Side-chain replacements in a minibinder against a C_GCAxxG_C_C family protein

The target was a C_GCAxxG_C_C family protein from Bacillota.

Target sequence: MGLLQEEIGYPFNQLPTEMFWTARGGGAGWSSICGTLPPAMAAIGLVVDTDTAMQLVDELFGWFMVHPFPEYQPHGEGYAKVAGDSSLCHVQVTKWLAETGYRQDGPERSDRCGGASADVAKFTIEMLNAYADNAFEAAHAPAAVVGECMACHGGEGFADTRGKETCTECHGNLPDPHPDGY

Starting binder sequence: GVSNEDFYRFVYEMTRRNPDAMGAAILYLILAQLKFRKGKKSDEDVKEAFRRVMEENGIPDEKLLEEIAN

Predicted complex (target, then binder):
Amino acid sequence: MGLLQEEIGYPFNQLPTEMFWTARGGGAGWSSICGTLPPAMAAIGLVVDTDTAMQLVDELFGWFMVHPFPEYQPHGEGYAKVAGDSSLCHVQVTKWLAETGYRQDGPERSDRCGGASADVAKFTIEMLNAYADNAFEAAHAPAAVVGECMACHGGEGFADTRGKETCTECHGNLPDPHPDGY
Amino acid sequence: GVSNEDFYRFVYEMTRRNPDAMGAAILYLILAQLKFRKGKKSDEDVKEAFRRVMEENGIPDEKLLEEIAN
Repeated sequence: MGLLQEEIGYPFNQLPTEMFWTARGGGAGWSSICGTLPPAMAAIGLVVDTDTAMQLVDELFGWFMVHPFPEYQPHGEGYAKVAGDSSLCHVQVTKWLAETGYRQDGPERSDRCGGASADVAKFTIEMLNAYADNAFEAAHAPAAVVGECMACHGGEGFADTRGKETCTECHGNLPDPHPDGY
Repeated sequence: GVSNEDFYRFVYEMTRRNPDAMGAAILYLILAQLKFRKGKKSDEDVKEAFRRVMEENGIPDEKLLEEIAN
């Protein structure tokens, strides 16, 4: 990677390559934001203004929620493709392992994450090039349930949370009665 | 030349072989494939640089290396 910075220059010379080592393992093993997303967001942020970047990041994450990973399987492995409905490495990988029966420390999980890296890179490239051609059309957004919950919890009601992750992925059992009826 | 599939294989293999470099590999692939890239180097120079990085990291797919070099 340093060779590309030296041989080519712009845009490769805009960021130190070392800053992204922590993307591995969803944040150095925390299984938080999938490690494919920070570098894709960085590419977006380098080449468009902030308002546009916010729109394109929403498109990227919206797609990420519903994309069945991994599409890219260069060795013909025939792995199951599982949509995680979360940006979190923990959720994405755990759902995939539950579907496939593989172990998190096995070569199959590494293959899944390699395919996901290619899937995210491909989507981001195609999105940014469509934007450059004035052909970008937003097709993805946070799940509809986010807007439903945030009407009270993020808006004029309680305003006690924020975020665009699919709420019901983690909040499966609401109180009975739910507070909306107080 | 080199198809986007060949660059995706590069990112796939880097992620598996050197996870510390996964983020950088994704970032550089994306930037290398953008239409509005206007660096000092030609597309052929960029492809050759990627080919060398793949060889240095032990990515031995001769067909992929040849396609990137072309």

All structures and outcomes described here were computed rather than measured, and real binding may differ.

Round 1 applied I30L/E56L to the starting design, the first template, and ranked about the same. In the binder's second helix, Leu30 met the same target residues as Ile30: Ala40, Ala43, Ala121, Thr124 and Ile125. This largely nonpolar pocket seemed to accept either isomer. In the third helix, Glu56 had only grazed the target, and leucine found no lasting contact. Neither replacement was kept.

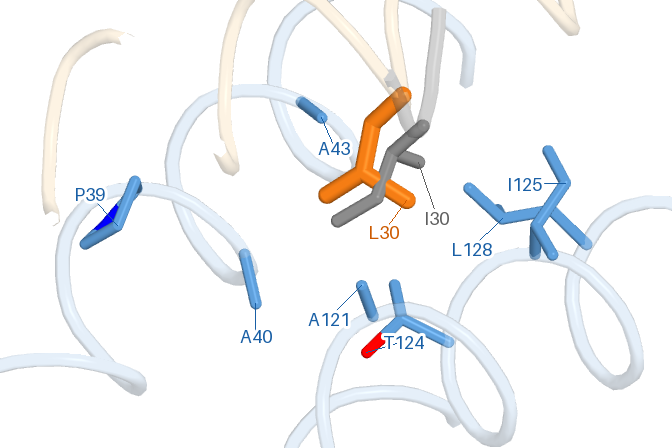
I30L beside target Ala40, Ala43 and Ile125, with the old side chain gray, the new one orange and target residues blue. These views use one predicted model apiece and draw its polar contacts as dashes; the text counts only contacts that most of the models share.

Round 2 tried K40L, which left predicted binding essentially unchanged. This binder loop position had no stable partner as lysine, whereas leucine rested against target Ile8. However, binder Val46 lost contact with Ile8, and binder Lys41 lost its hydrogen bond to the target's Glu7 backbone, perhaps offsetting the gain. The template stayed.

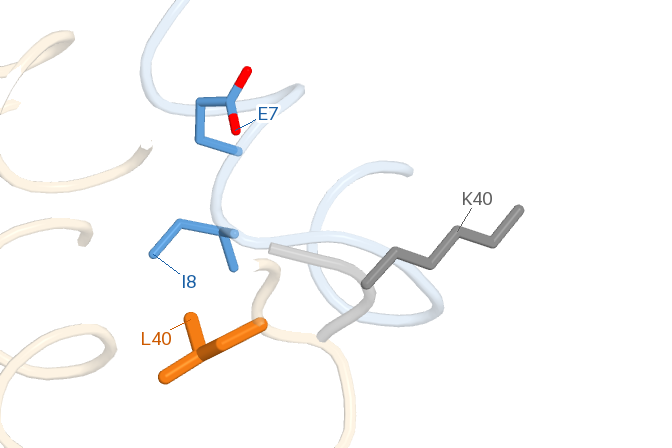
K40L near target Glu7 and Ile8, with the old binder overlaid on the new pose.

In round 3, F10R/A24E ranked worse and was dropped. Binder Phe10, in the first helix, had brushed target Met1, while Ala24, in the second, lay against target Met1 and Thr17. The variant could not be placed reliably on the target. A larger, charged residue may fit poorly at position 24, but either replacement could have been responsible.

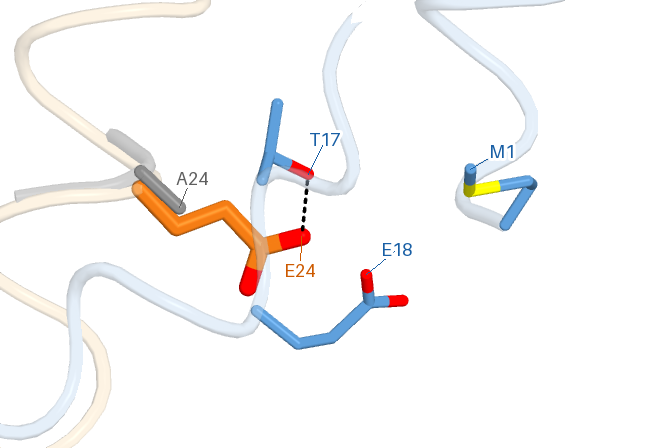
A24E with target Met1, Thr17 and Glu18.

E13V/Y28F, in round 4, made no appreciable difference and was set aside. In the second helix, Phe28 preserved the tyrosine's contacts with target Met1, Leu4, Gln5, Phe12 and Thr17 but lacked the hydroxyl that bonded to Gln5, suggesting that bond was dispensable. First-helix position 13 had little contact as either residue.

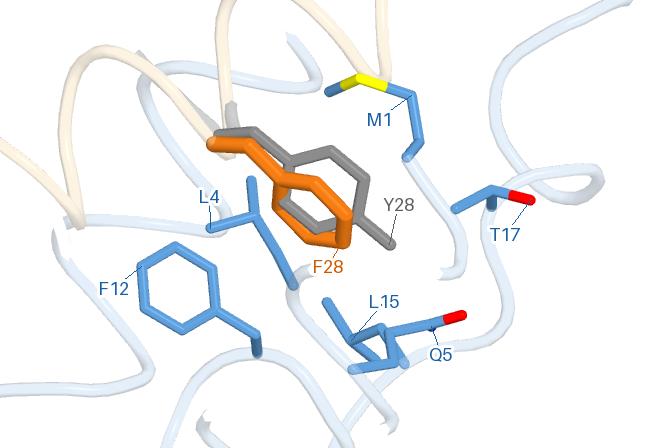
Y28F among target Leu4, Gln5, Phe12 and Thr17.

Round 5 combined P19Y/I30L and ranked level with the template, which was retained. At the start of the second helix, Pro19 had touched target Arg24; tyrosine met target Cys113 instead. The binder shifted, and Leu30 kept only Ala43 of its target pocket. The contacts do not explain why this rearrangement cost nothing.

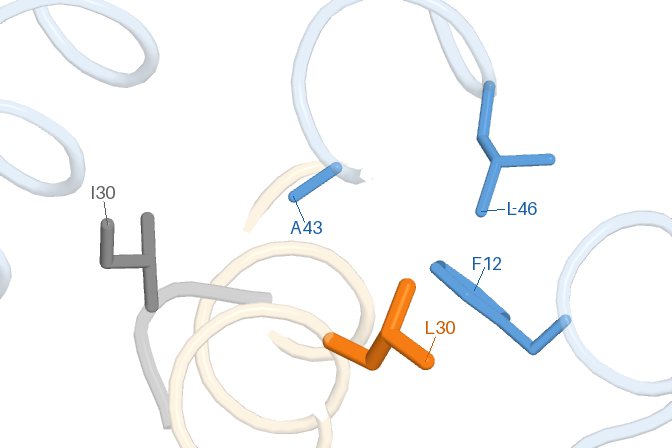
I30L near target Phe12, Ala43 and Leu46, with the old binder overlaid on the new pose.

The round 6 replacement, G39M, was predicted to impair binding and was discarded. Binder Gly39 sat in a loop without a lasting target contact, yet with methionine there the binding arrangement became uncertain. Glycine allows backbone angles that other residues disfavor, so the loop may have depended on it to turn.

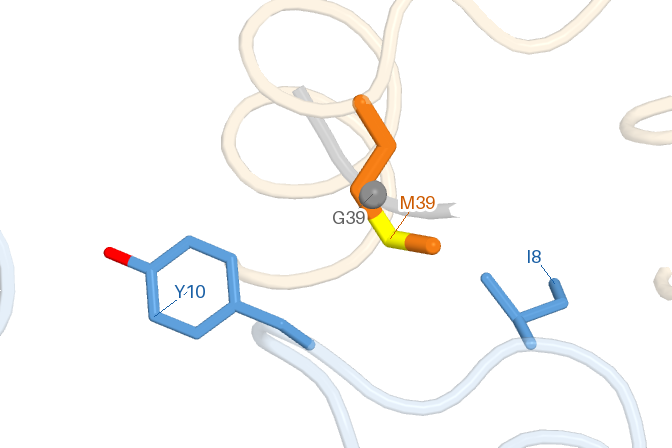
G39M near target Ile8 and Tyr10, with the variant overlaid on the earlier pose.

Round 7 introduced L34Q/A49V, which ranked far better and became the template. Late in the second helix, Leu34 had contacted target Val47 and Leu128; glutamine kept Leu128 and hydrogen-bonded to target Asn129. In the third helix, Ala49 had rested on target Glu7, whereas valine only skimmed target Leu4 and Ile8. Glutamine plausibly suited a boundary between nonpolar and polar surface, although neither replacement was tested alone.

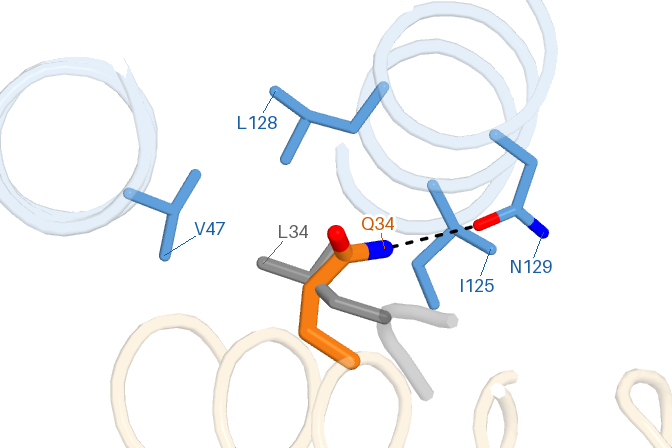
L34Q with target Val47, Leu128 and Asn129.

K41L followed in round 8 and was predicted to improve binding, so it was carried forward. The binder loop gave up its hydrogen bond to the target's Glu7 backbone, and leucine lightly touched target Ile8. Elsewhere, binder Tyr8 traded target Ile125 for Ala118, and binder Arg9 met target Tyr72. These small changes offer no clear explanation for the gain.

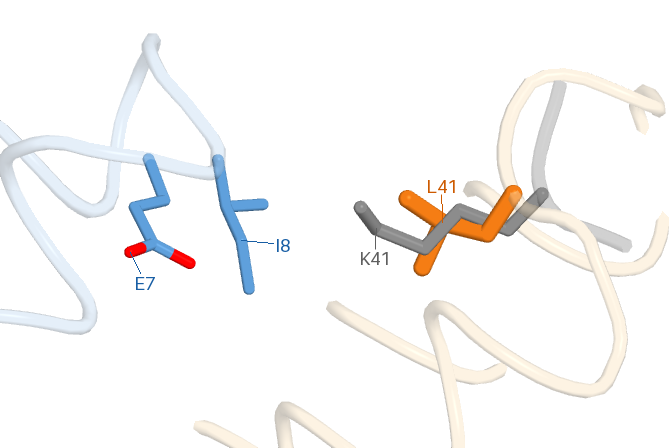
K41L beside target Glu7 and Ile8.

Round 9 tested I30Y/Q33F, which ranked far worse and was rejected. Binder Tyr30 kept the isoleucine's partners, adding target Pro39 and a hydrogen bond to the target's Ala121 backbone. One turn along, Phe33 touched target Ile125 as glutamine had. But binder Ile26 lost target Ala40 and Ser117, suggesting that one or both bulky rings disturbed the seating of the helix.

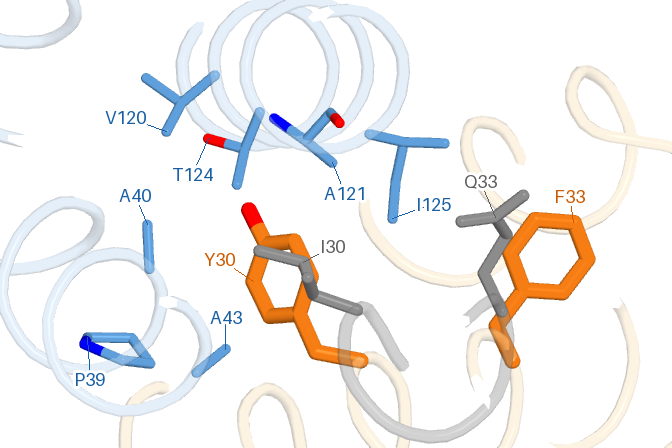
I30Y/Q33F among target Pro39, Ala40, Ala121 and Ile125.

With Y28F/E56M in round 10, the ranking held steady and the template stood. Binder Tyr28 now hydrogen-bonded to the target's Leu15 backbone; phenylalanine again lost a bond while preserving the packing. Binder Met56 exchanged glutamate's bonds to the backbone of target Leu3 and Leu4 for contact with Leu4 and Thr17, possibly an even trade.

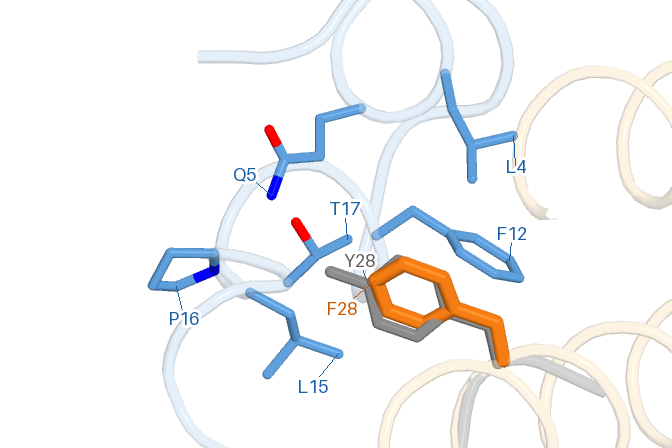
Y28F with target Leu4, Phe12, Leu15 and Thr17.

Round 11, T15H, was neutral for predicted binding and was not adopted. In the first helix, Thr15 had lain against target Gly114 and Ser117; histidine reached Ser110, Cys113 and Gly114. Neighboring binder Arg16 swapped its salt bridge with target Asp111 for a hydrogen bond to target His75, so gains and losses may have balanced.

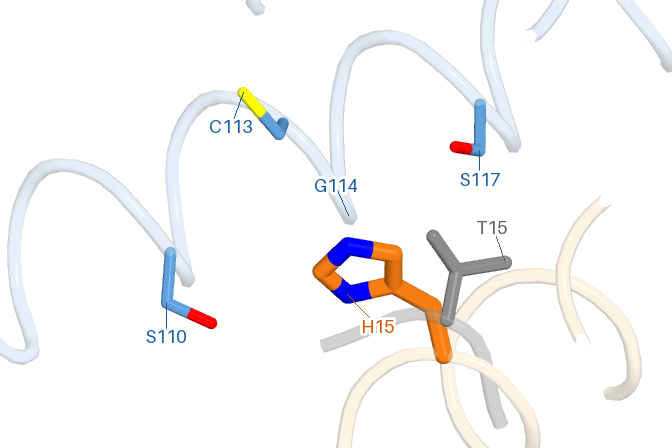
T15H beside target Ser110, Cys113, Gly114 and Ser117.

In round 12, Y28Q ranked on a par with the template and was left behind. Binder Tyr28 had covered target Leu4, Phe12, Leu15 and Thr17, while glutamine retained only Thr17. Even the ring appeared dispensable, showing that a residue with extensive contacts need not be essential.

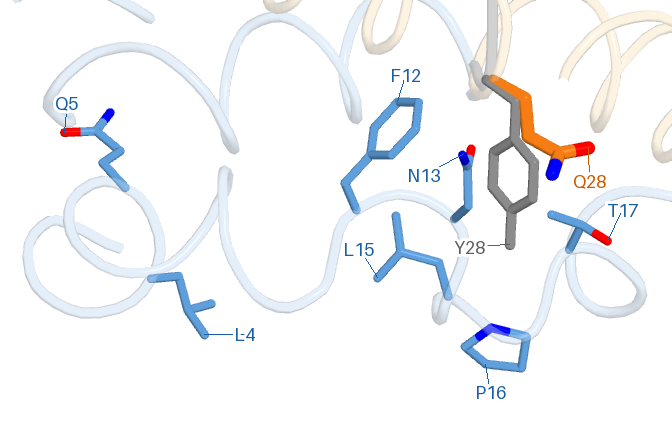
Y28Q near target Leu4, Phe12, Leu15 and Thr17.

Y12V, in round 13, was predicted to impair binding, and tyrosine stayed. From the first helix, Tyr12 had spanned target Tyr72, Pro74, His75, Gly114 and Gly115 and hydrogen-bonded to Glu77. Valine reached only Tyr72 and Pro74. It was probably too short to bridge the target's loop and helix, and it offered no hydroxyl.

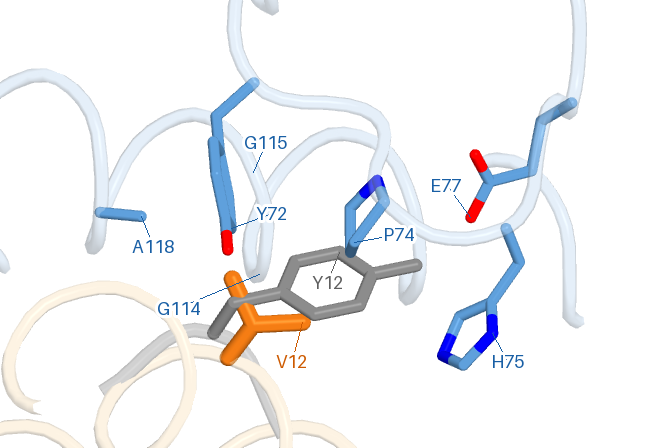
Y12V among target Tyr72, Pro74, His75, Glu77 and Gly114.

Round 14 tried L29A, which ranked better and joined the template. Second-helix Leu29 had no persistent target contact at this stage, and alanine merely brushed target Ile125. Binder Tyr8 moved from target Ala118 to Ile125, while binder Arg9 gained contact with target Pro74 and a backbone hydrogen bond to target Tyr72. Less bulk may have let the helices settle, though the same contact changes brought no benefit in round 10.

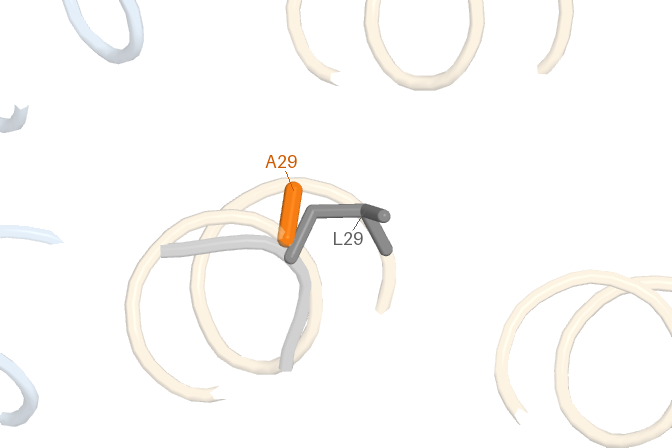
L29A, with no target residue close enough to be drawn.

Round 15 paired T15H/E56Q, with no clear change in rank, and neither was kept. Binder His15 again gained target Ser110 and Cys113 at the expense of Ser117. Binder Glu56, now hydrogen-bonded to target Thr17, gave way to a glutamine touching target Met1. Its shifting partners suggested a loosely constrained position.

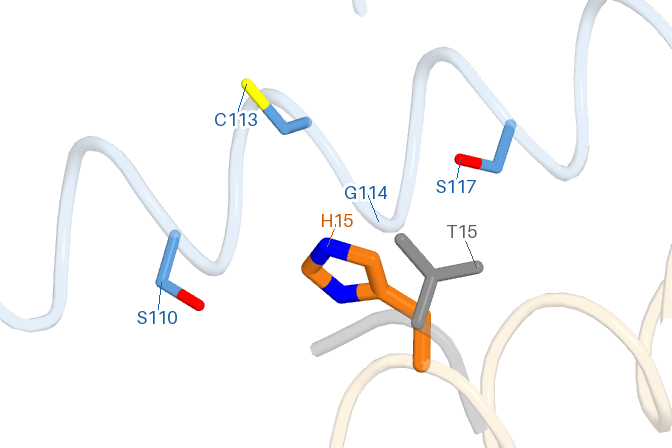
T15H with target Ser110, Cys113, Gly114 and Ser117.

In round 16, L27F was predicted neither to improve nor to impair binding, so leucine remained. Second-helix Leu27 contacted target Phe20, Ala42 and Ala43, and phenylalanine added Leu15 and Leu46. Meanwhile binder Tyr28 lost target Leu15, and binder Asn57 lost its hydrogen bond to target Trp21, perhaps cancelling the extra nonpolar packing.

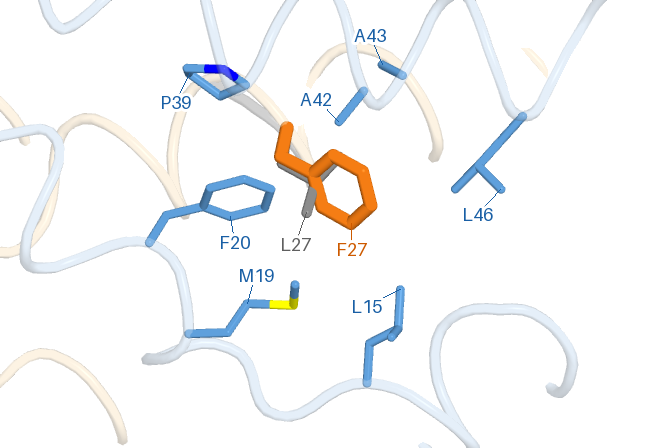
L27F among target Leu15, Phe20, Ala42, Ala43 and Leu46.

The best design overall carried L29A/L34Q/K41L/A49V. It ranked far better than the start and had a confidently predicted interface.

Final binder sequence: GVSNEDFYRFVYEMTRRNPDAMGAAILYAILAQQKFRKGKLSDEDVKEVFRRVMEENGIPDEKLLEEIAN

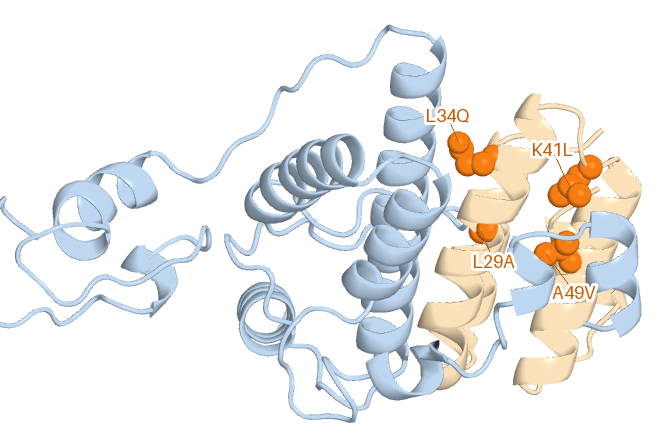
The final complex, with the target pale blue, the binder pale orange and side chains that differ from the start as orange spheres.

For this target, the predictions favored a nonpolar face on the binder's second helix, formed by Met22, Ile26, Leu27, Ile30 and Leu31. Position 30 accepted isoleucine or leucine in an alanine-rich pocket, and position 27 had room for phenylalanine. On the first helix, they favored tyrosine at position 12, long enough to reach target Glu77, with binder Tyr8 and Arg9 against target Tyr72. Polar contacts bordered this core: binder Gln34 bonded to target Asn129, and binder Arg16, Asp20 and Arg37 formed salt bridges with target Asp111, Arg24 and Asp133, respectively.

The predictions also favored alanine at binder position 29, leucine at 41 and, together with Gln34, valine at 49, while positions 15, 28 and 56 were tolerant. They argued against shortening Tyr12 to valine, replacing loop Gly39 with methionine, placing aromatic rings at both 30 and 33, or introducing charges at both 10 and 24.